Shaping a minibinder against a LysR family transcriptional regulator

The target is a LysR family transcriptional regulator from an Alphaproteobacteria bacterium, or possibly one domain of it: MAKPTLRIDLEGGGAIGPGKARLLELIRETGSLAAAARGLRMSYRRAWLLVNSLEQSFGLDMTRAQAGGRSGGRTELTEAGHAILATYRAAERACLRATAKPLAALDALVRSEPQRNQAGAKAAVVGLKSCAKRQKRVQSKTAATASDKT

The starting binder has 70 residues and four helices: TEEEFLKLYIGVMKKDLKGLSEEELEKIVKEDVEEYKKTEEYKKDIEEYKKDPEKAKKIVEEFYKKRIPN

A model of the two together, with the target as the first chain:
Amino acid sequence: MAKPTLRIDLEGGGAIGPGKARLLELIRETGSLAAAARGLRMSYRRAWLLVNSLEQSFGLDMTRAQAGGRSGGRTELTEAGHAILATYRAAERACLRATAKPLAALDALVRSEPQRNQAGAKAAVVGLKSCAKRQKRVQSKTAATASDKT
Amino acid sequence: TEEEFLKLYIGVMKKDLKGLSEEELEKIVKEDVEEYKKTEEYKKDIEEYKKDPEKAKKIVEEFYKKRIPN
Repeated sequence: MAKPTLRIDLEGGGAIGPGKARLLELIRETGSLAAAARGLRMSYRRAWLLVNSLEQSFGLDMTRAQAGGRSGGRTELTEAGHAILATYRAAERACLRATAKPLAALDALVRSEPQRNQAGAKAAVVGLKSCAKRQKRVQSKTAATASDKT
Repeated sequence: TEEEFLKLYIGVMKKDLKGLSEEELEKIVKEDVEEYKKTEEYKKDIEEYKKDPEKAKKIVEEFYKKRIPN
């Protein structure tokens, strides 16, 4: 299933994407940056850098220490942290709705029959496509190389 | 030294992870440090610690005071 990835770049520099948004969610849920990092399978140092990056991007604190009762306190999102997370998720939902139709078309192209004798069966769909078909091509179901270190 | 830096790093992480047994804490810390050591961040952090240990300690302390509960 094709789905968009939303990254919002800020005019003053900085950005928020799915990783930073998920990190904020896990901090909210767990009360611990280290626990949140573990939930994302990233090092504690990486999570630390991501929180700092968000704070630099927005000029606002994202987390604060909350004095504890019986469990000795927890790390919580600030009001700004909650607002930024909520705004990002709202933008993400709007993006999903706006792109649903073209992404469904991408899914259909990926799931279409392999290059067979009827290569022209889809010609009625689009007159704009250049003839230079992608080397990737519809027929190789594999070539899937998961070799990224984003 | 590298060992001094790791002790500092582990100390902050353990304070963040409240409410766990000693055994649970040590397992989580060990796994985190193993992952961290594989990263480019680790290499850079160690180099910076060697150049200016007091600056590195101050950065960690400010991070801790701001967001890790007492």

The site on the target is mostly helical. It includes the stretch from S32 to R38, the aromatic residues Y44 and W48, and the positively charged R45 and R46, along with strand and loop residues between D61 and T75. All structures and binding effects here are computed, and none is measured. Every substitution is in the binder, and each variant is compared with the parent, meaning the best design so far.

Binder D16 hydrogen-bonds to target S32, Y44 and the backbone of L33 and A34. Binder D32 bonds to the target's Y44 backbone, F63 rests against target L33 and W48, and N70 has no lasting partner. Does D16E/D32E/F63S/N70L help, hurt or do nothing?

It hurts predicted binding badly, and no reliable bound arrangement emerges. Lengthening both aspartates may misalign their hydrogen bonds, and serine cannot fill the space of a ring, but these effects cannot be separated.

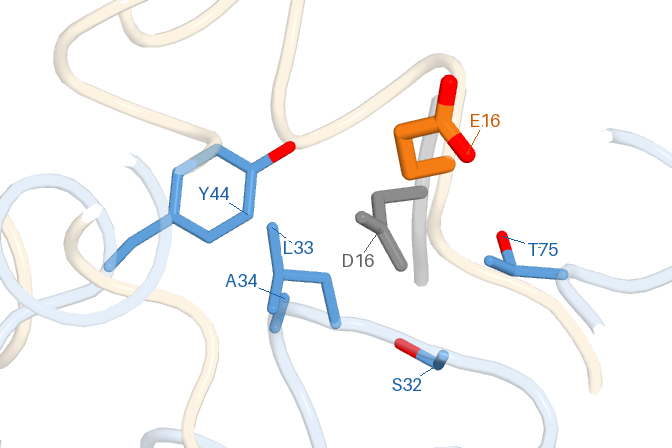
D16E overlaid on the parent's pose, with the old side chain gray, the new one orange and target S32, L33, A34 and Y44 blue. In every panel, a dashed line is a polar contact in that particular model; only those that persist from model to model count as bonds in the text.

Binder Y9 lies against target Y44 and R45 and hydrogen-bonds to the R45 backbone. Binder E41 forms a salt bridge with target R46, while I68 only grazes the site. How does predicted affinity change with Y9K/E41H/I68V?

It falls steeply, and the binder's placement becomes uncertain. Adding a positive charge and removing a negative one near two target arginines is a plausible cause.

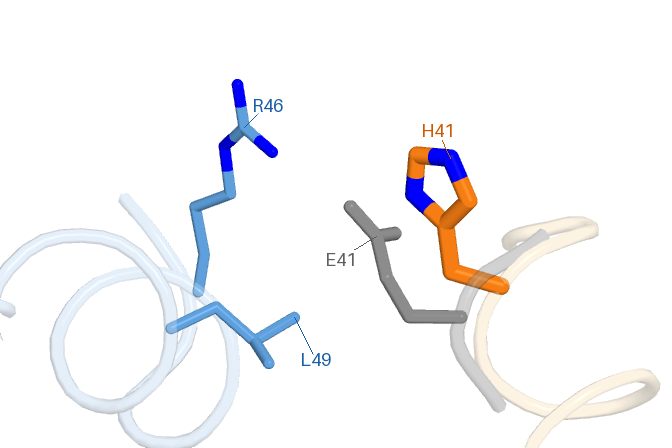
E41H overlaid on the parent's pose, beside target R46 and L49.

Binder M13 touches target Y44, F63 meets target L33 and W48, and P69 sits against target A65, G73 and R74. Binder K18 brushes a target loop. Would you keep M13Y/K18R/F63L/P69R or drop it?

Drop it, since modelled binding suffers greatly. Without a dependable complex, one can only suspect that reshaping three packing residues spoils the fit.

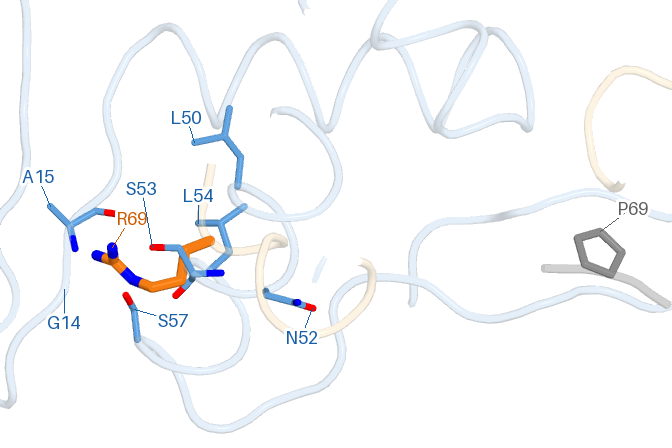
P69R overlaid on the parent's pose, with target residues including L50, N52, S53 and L54.

The binder's terminal residue, N70, makes no stable contact with the target. Is N70Q a good idea or a bad one?

A bad one, as predicted binding drops sharply. Glutamine finds no partner either, while binder L17, E31 and D32 lose contacts with target A35, R38 and Y44, respectively. Nothing at position 70 explains these distant losses.

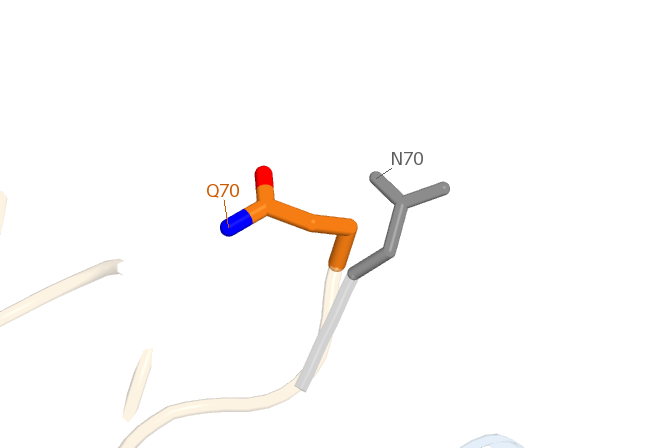
N70Q, with no target residue near enough to be drawn.

Binder Y9 leans on target Y44 and R45, and I28 on target R38, while binder K18 and E35 make only glancing contacts. How would you rate Y9E/K18R/I28V/E35D: helpful, harmful or neutral?

It is predicted to be very harmful, leaving no well-defined complex. A glutamate might seem to suit target R45, but its charge may be a poor trade for the tyrosine ring.

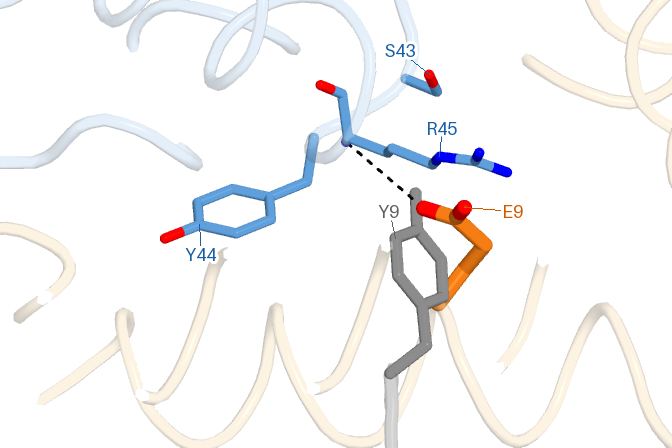
Y9E beside target S43, Y44 and R45.

Binder E35, in the second helix, just reaches target S43. What does E35L do to predicted affinity?

Predicted affinity rises, and this variant becomes the parent. The leucine settles against target M42 and S43. A nonpolar side chain probably suits the neighboring methionine better than a carboxylate, which is costly to draw out of water.

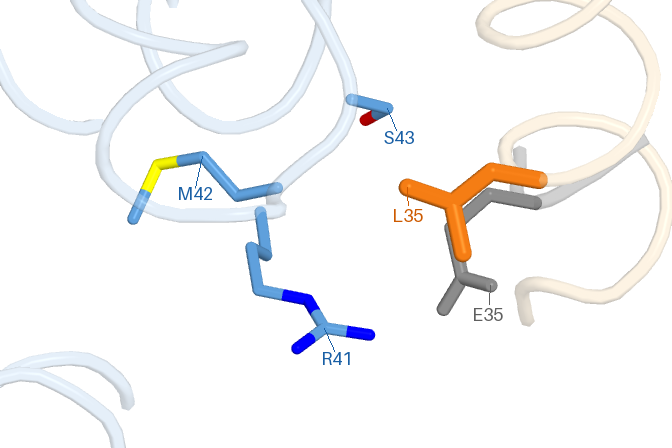
E35L beside target R41, M42 and S43.

Binder I28 touches target R38, and binder D45 pairs with target R45. In the binder's tail, I68 skims the surface and P69 rests on target A65, G73 and R74. Is I28L/D45E/I68K/P69E worth keeping?

No, computed binding is far weaker. Binder L28 and E45 preserve the old interactions, but K68 hardly reaches the target and E69 loses the proline's contacts. Charges in the tail may loosen the fit, and packing on target S43 and W48 also thins.

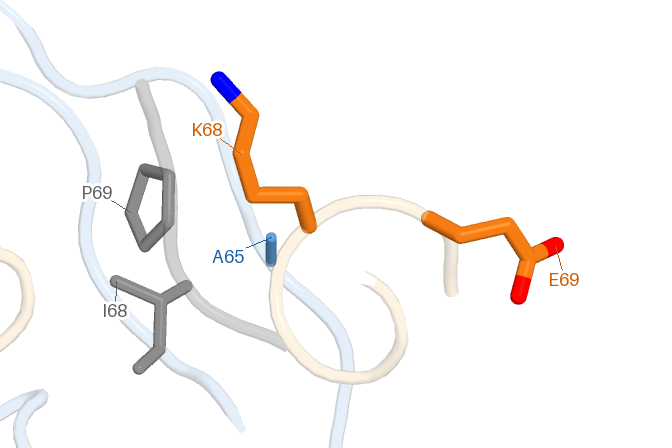
P69E and I68K near target A65, with the parent overlaid on the variant's pose.

Binder Y9 and D16 both hydrogen-bond to the target's backbone, whereas I68 lightly touches target Y44, A65 and T75. Good idea or bad: Y9F/D16E/I68Y?

Bad, with a large drop in predicted binding. Binder F9 contacts target R45 and W48 but loses the backbone bond. Binder E16 keeps the aspartate's hydrogen-bond partners and Y68 gains one in target G73, yet binder R67 loses its salt bridge to target E55. The missing hydroxyl and altered tail contacts may outweigh the gain.

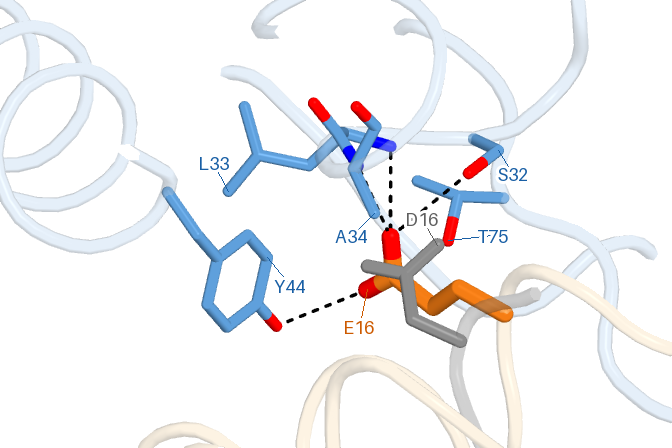
D16E among target S32, L33, A34, Y44 and T75.

Binder V12 sits on target Y44, D16 bonds to target S32 through A34, and I28 meets target R38. Does V12L/D16L/I28T help, hurt or make no difference?

It hurts greatly in the prediction. Binder T28 still reaches target R38, but L12 scarcely meets target Y44, and L16 retains only its packing on that ring. A leucine side chain cannot hydrogen-bond, so the lost aspartate network is the likeliest cause.

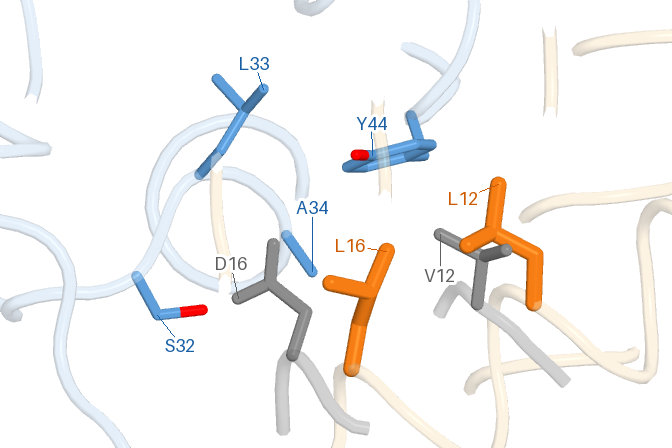
D16L and V12L with target S32, L33, A34 and Y44.

Binder Y9 covers target Y44 and R45, L17 contacts target A34 and A35, and V60 touches target W48. Which way does predicted affinity move with Y9E/L17I/V60L?

It falls a long way. Binder E9 and L60 only graze the target, I17 keeps just target A34, and binder D16 loses its hold on target S32. The cost probably reflects looser packing in several places.

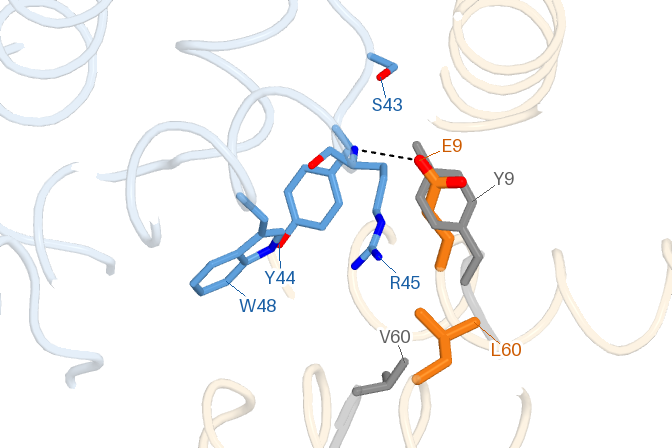
Y9E and V60L with target S43, Y44, R45 and W48.

In the binder's fourth helix, I59 brushes target W48 and F63 lies against target L33 and W48. Binder I68 has only faint contacts. Would you keep or drop I59E/F63H/I68V?

Keep it, because predicted binding improves, and all three substitutions join the parent. Binder E59 forms a salt bridge with target R45 and presses against W48. Binder H63 stays on target W48 and hydrogen-bonds to target Y44, which gives up its bond to binder D16. Binder V68 remains peripheral. The new polar pairings probably help, though neither is tested alone.

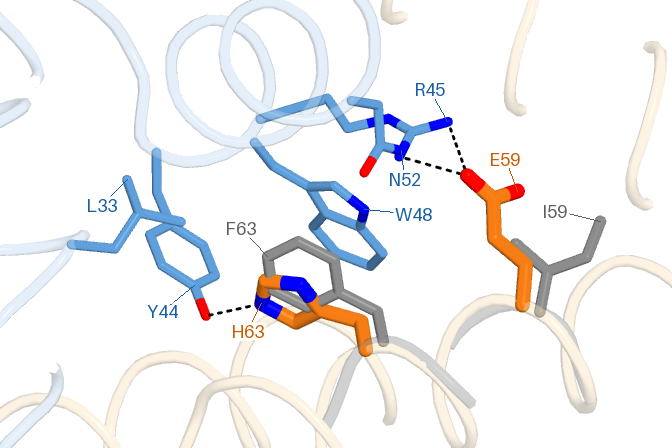
F63H and I59E with target L33, Y44, R45, W48 and N52.

Binder V12, M13 and H63 all contact target Y44, with H63 also on target W48, and P69 now rests on target G73 and R74. Is V12W/M13L/H63L/P69D a good move for binding?

No, predicted binding drops. Binder L13 holds target Y44 and D69 holds target G73, but W12 and L63 make little contact, and binder E59 loses its salt bridge. New packing by binder Y64 on both target rings apparently fails to compensate.

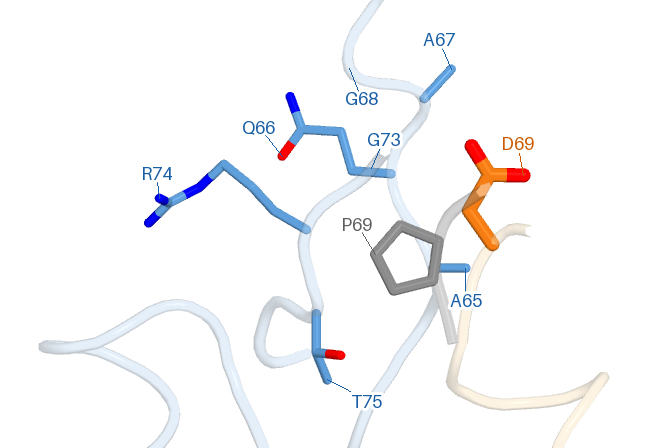
P69D near target A65, G73, R74 and T75.

Binder Y9, Y36 and E59 converge on target R45, while P69 lies on target G73 and R74. Is Y9K/Y36L/E59R/P69E a help, a hindrance or neither?

It is a severe hindrance to modelled binding, and the binder finds no convincing position. Two new positive charges would be expected to repel target R45, and two rings that cradled it are gone.

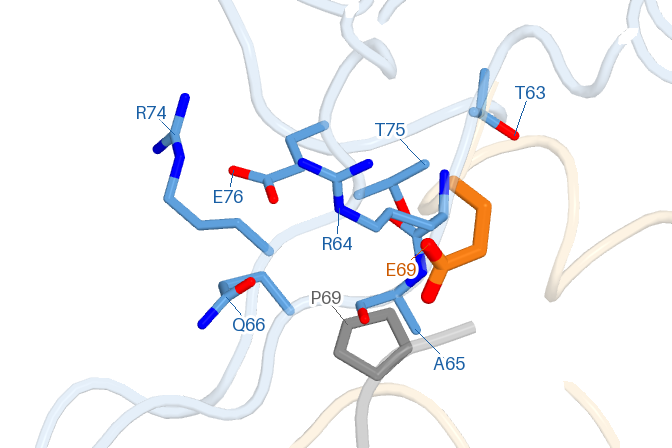
P69E overlaid on the parent's pose, near target R64, A65, R74 and T75.

Binder V60 contacts target W48, whereas binder I10, A56 and Y64 have no consistent target partners. What happens to predicted affinity with I10T/A56V/V60F/Y64E?

It rises, and all four substitutions pass into the parent. Binder F60 lies against target W48, and the other three still make no lasting contact. A broad ring may cover tryptophan better than valine does, although the accompanying changes could contribute through the binder's own fold.

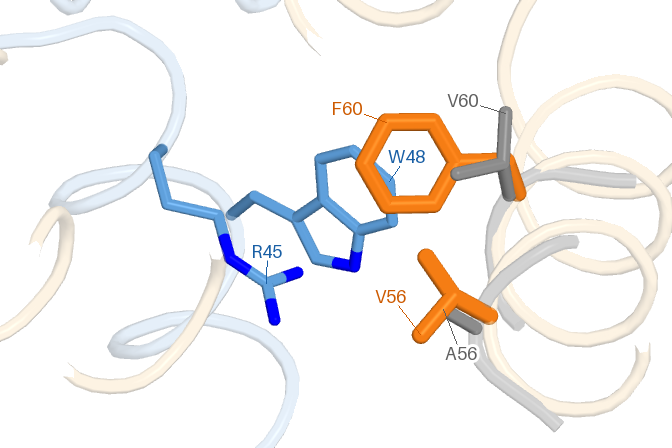
V60F and A56V with target R45 and W48.

Binder Y9 still spans target Y44 and R45 and bonds to the R45 backbone. Should Y9I stay or go?

It should go, as predicted binding suffers heavily. Isoleucine touches target R45 but loses both Y44 and the hydrogen bond, and binder D16, D32 and L35 each shed some packing. This lone substitution suggests that the tyrosine helps seat the surrounding interface.

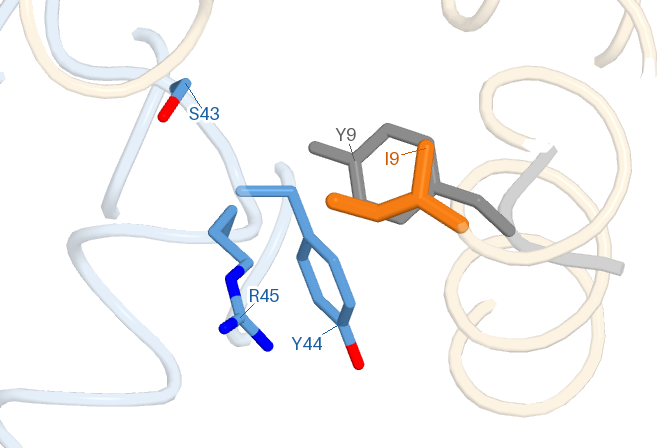
Y9I beside target S43, Y44 and R45.

Binder D16 and D32 bond to the target's backbone, L35 meets target M42 and S43, and P69 meets target G73 and R74. Is D16F/D32M/L35E/P69Q a good or bad idea?

A bad idea, since predicted binding plunges and no trustworthy complex remains. Removing both carboxylates probably breaks the backbone bonds, and L35E undoes an earlier gain.

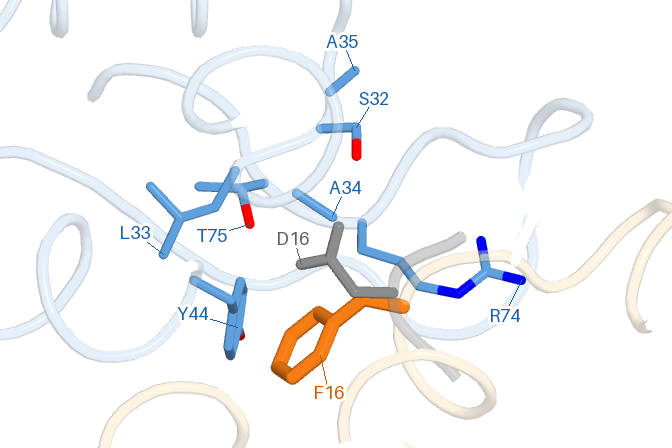
D16F with target S32, L33, A34, A35 and Y44.

The best design overall carries I10T/E35L/A56V/I59E/V60F/F63H/Y64E/I68V. It has a well-defined modelled interface and is predicted to bind far better than the start: TEEEFLKLYTGVMKKDLKGLSEEELEKIVKEDVELYKKTEEYKKDIEEYKKDPEKVKKEFEEHEKKRVPN

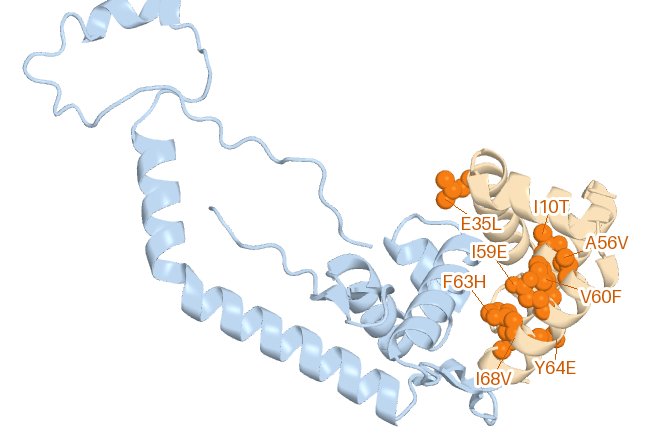
The whole final complex, with the target pale blue, the binder pale orange and side chains that differ from the start as orange spheres.

The predictions favor a binder that surrounds target Y44, R45 and W48. Binder position 9 does best as tyrosine, which offers both a ring and a hydrogen bond. Acidic residues at 41, 45 and 59 complement target R46 and R45, while phenylalanine at 60 and histidine at 63 cover target W48, with the histidine also bonding to Y44. Aspartates at 16 and 32 engage the target's backbone, leucine at 35 suits target M42, and proline at 69 fits against target G73 and R74. Binder E31, K66 and R67 add salt bridges but are never varied.

The predictions disfavor replacing binder Y9, placing positive charge near the target's arginines, making positions 16 and 32 nonpolar, removing the ring at 63 or charging the tail. Even the mild N70Q is costly. Only positions 9, 35 and 70 are tested singly, so the other preferences are inferences from contacts and grouped substitutions.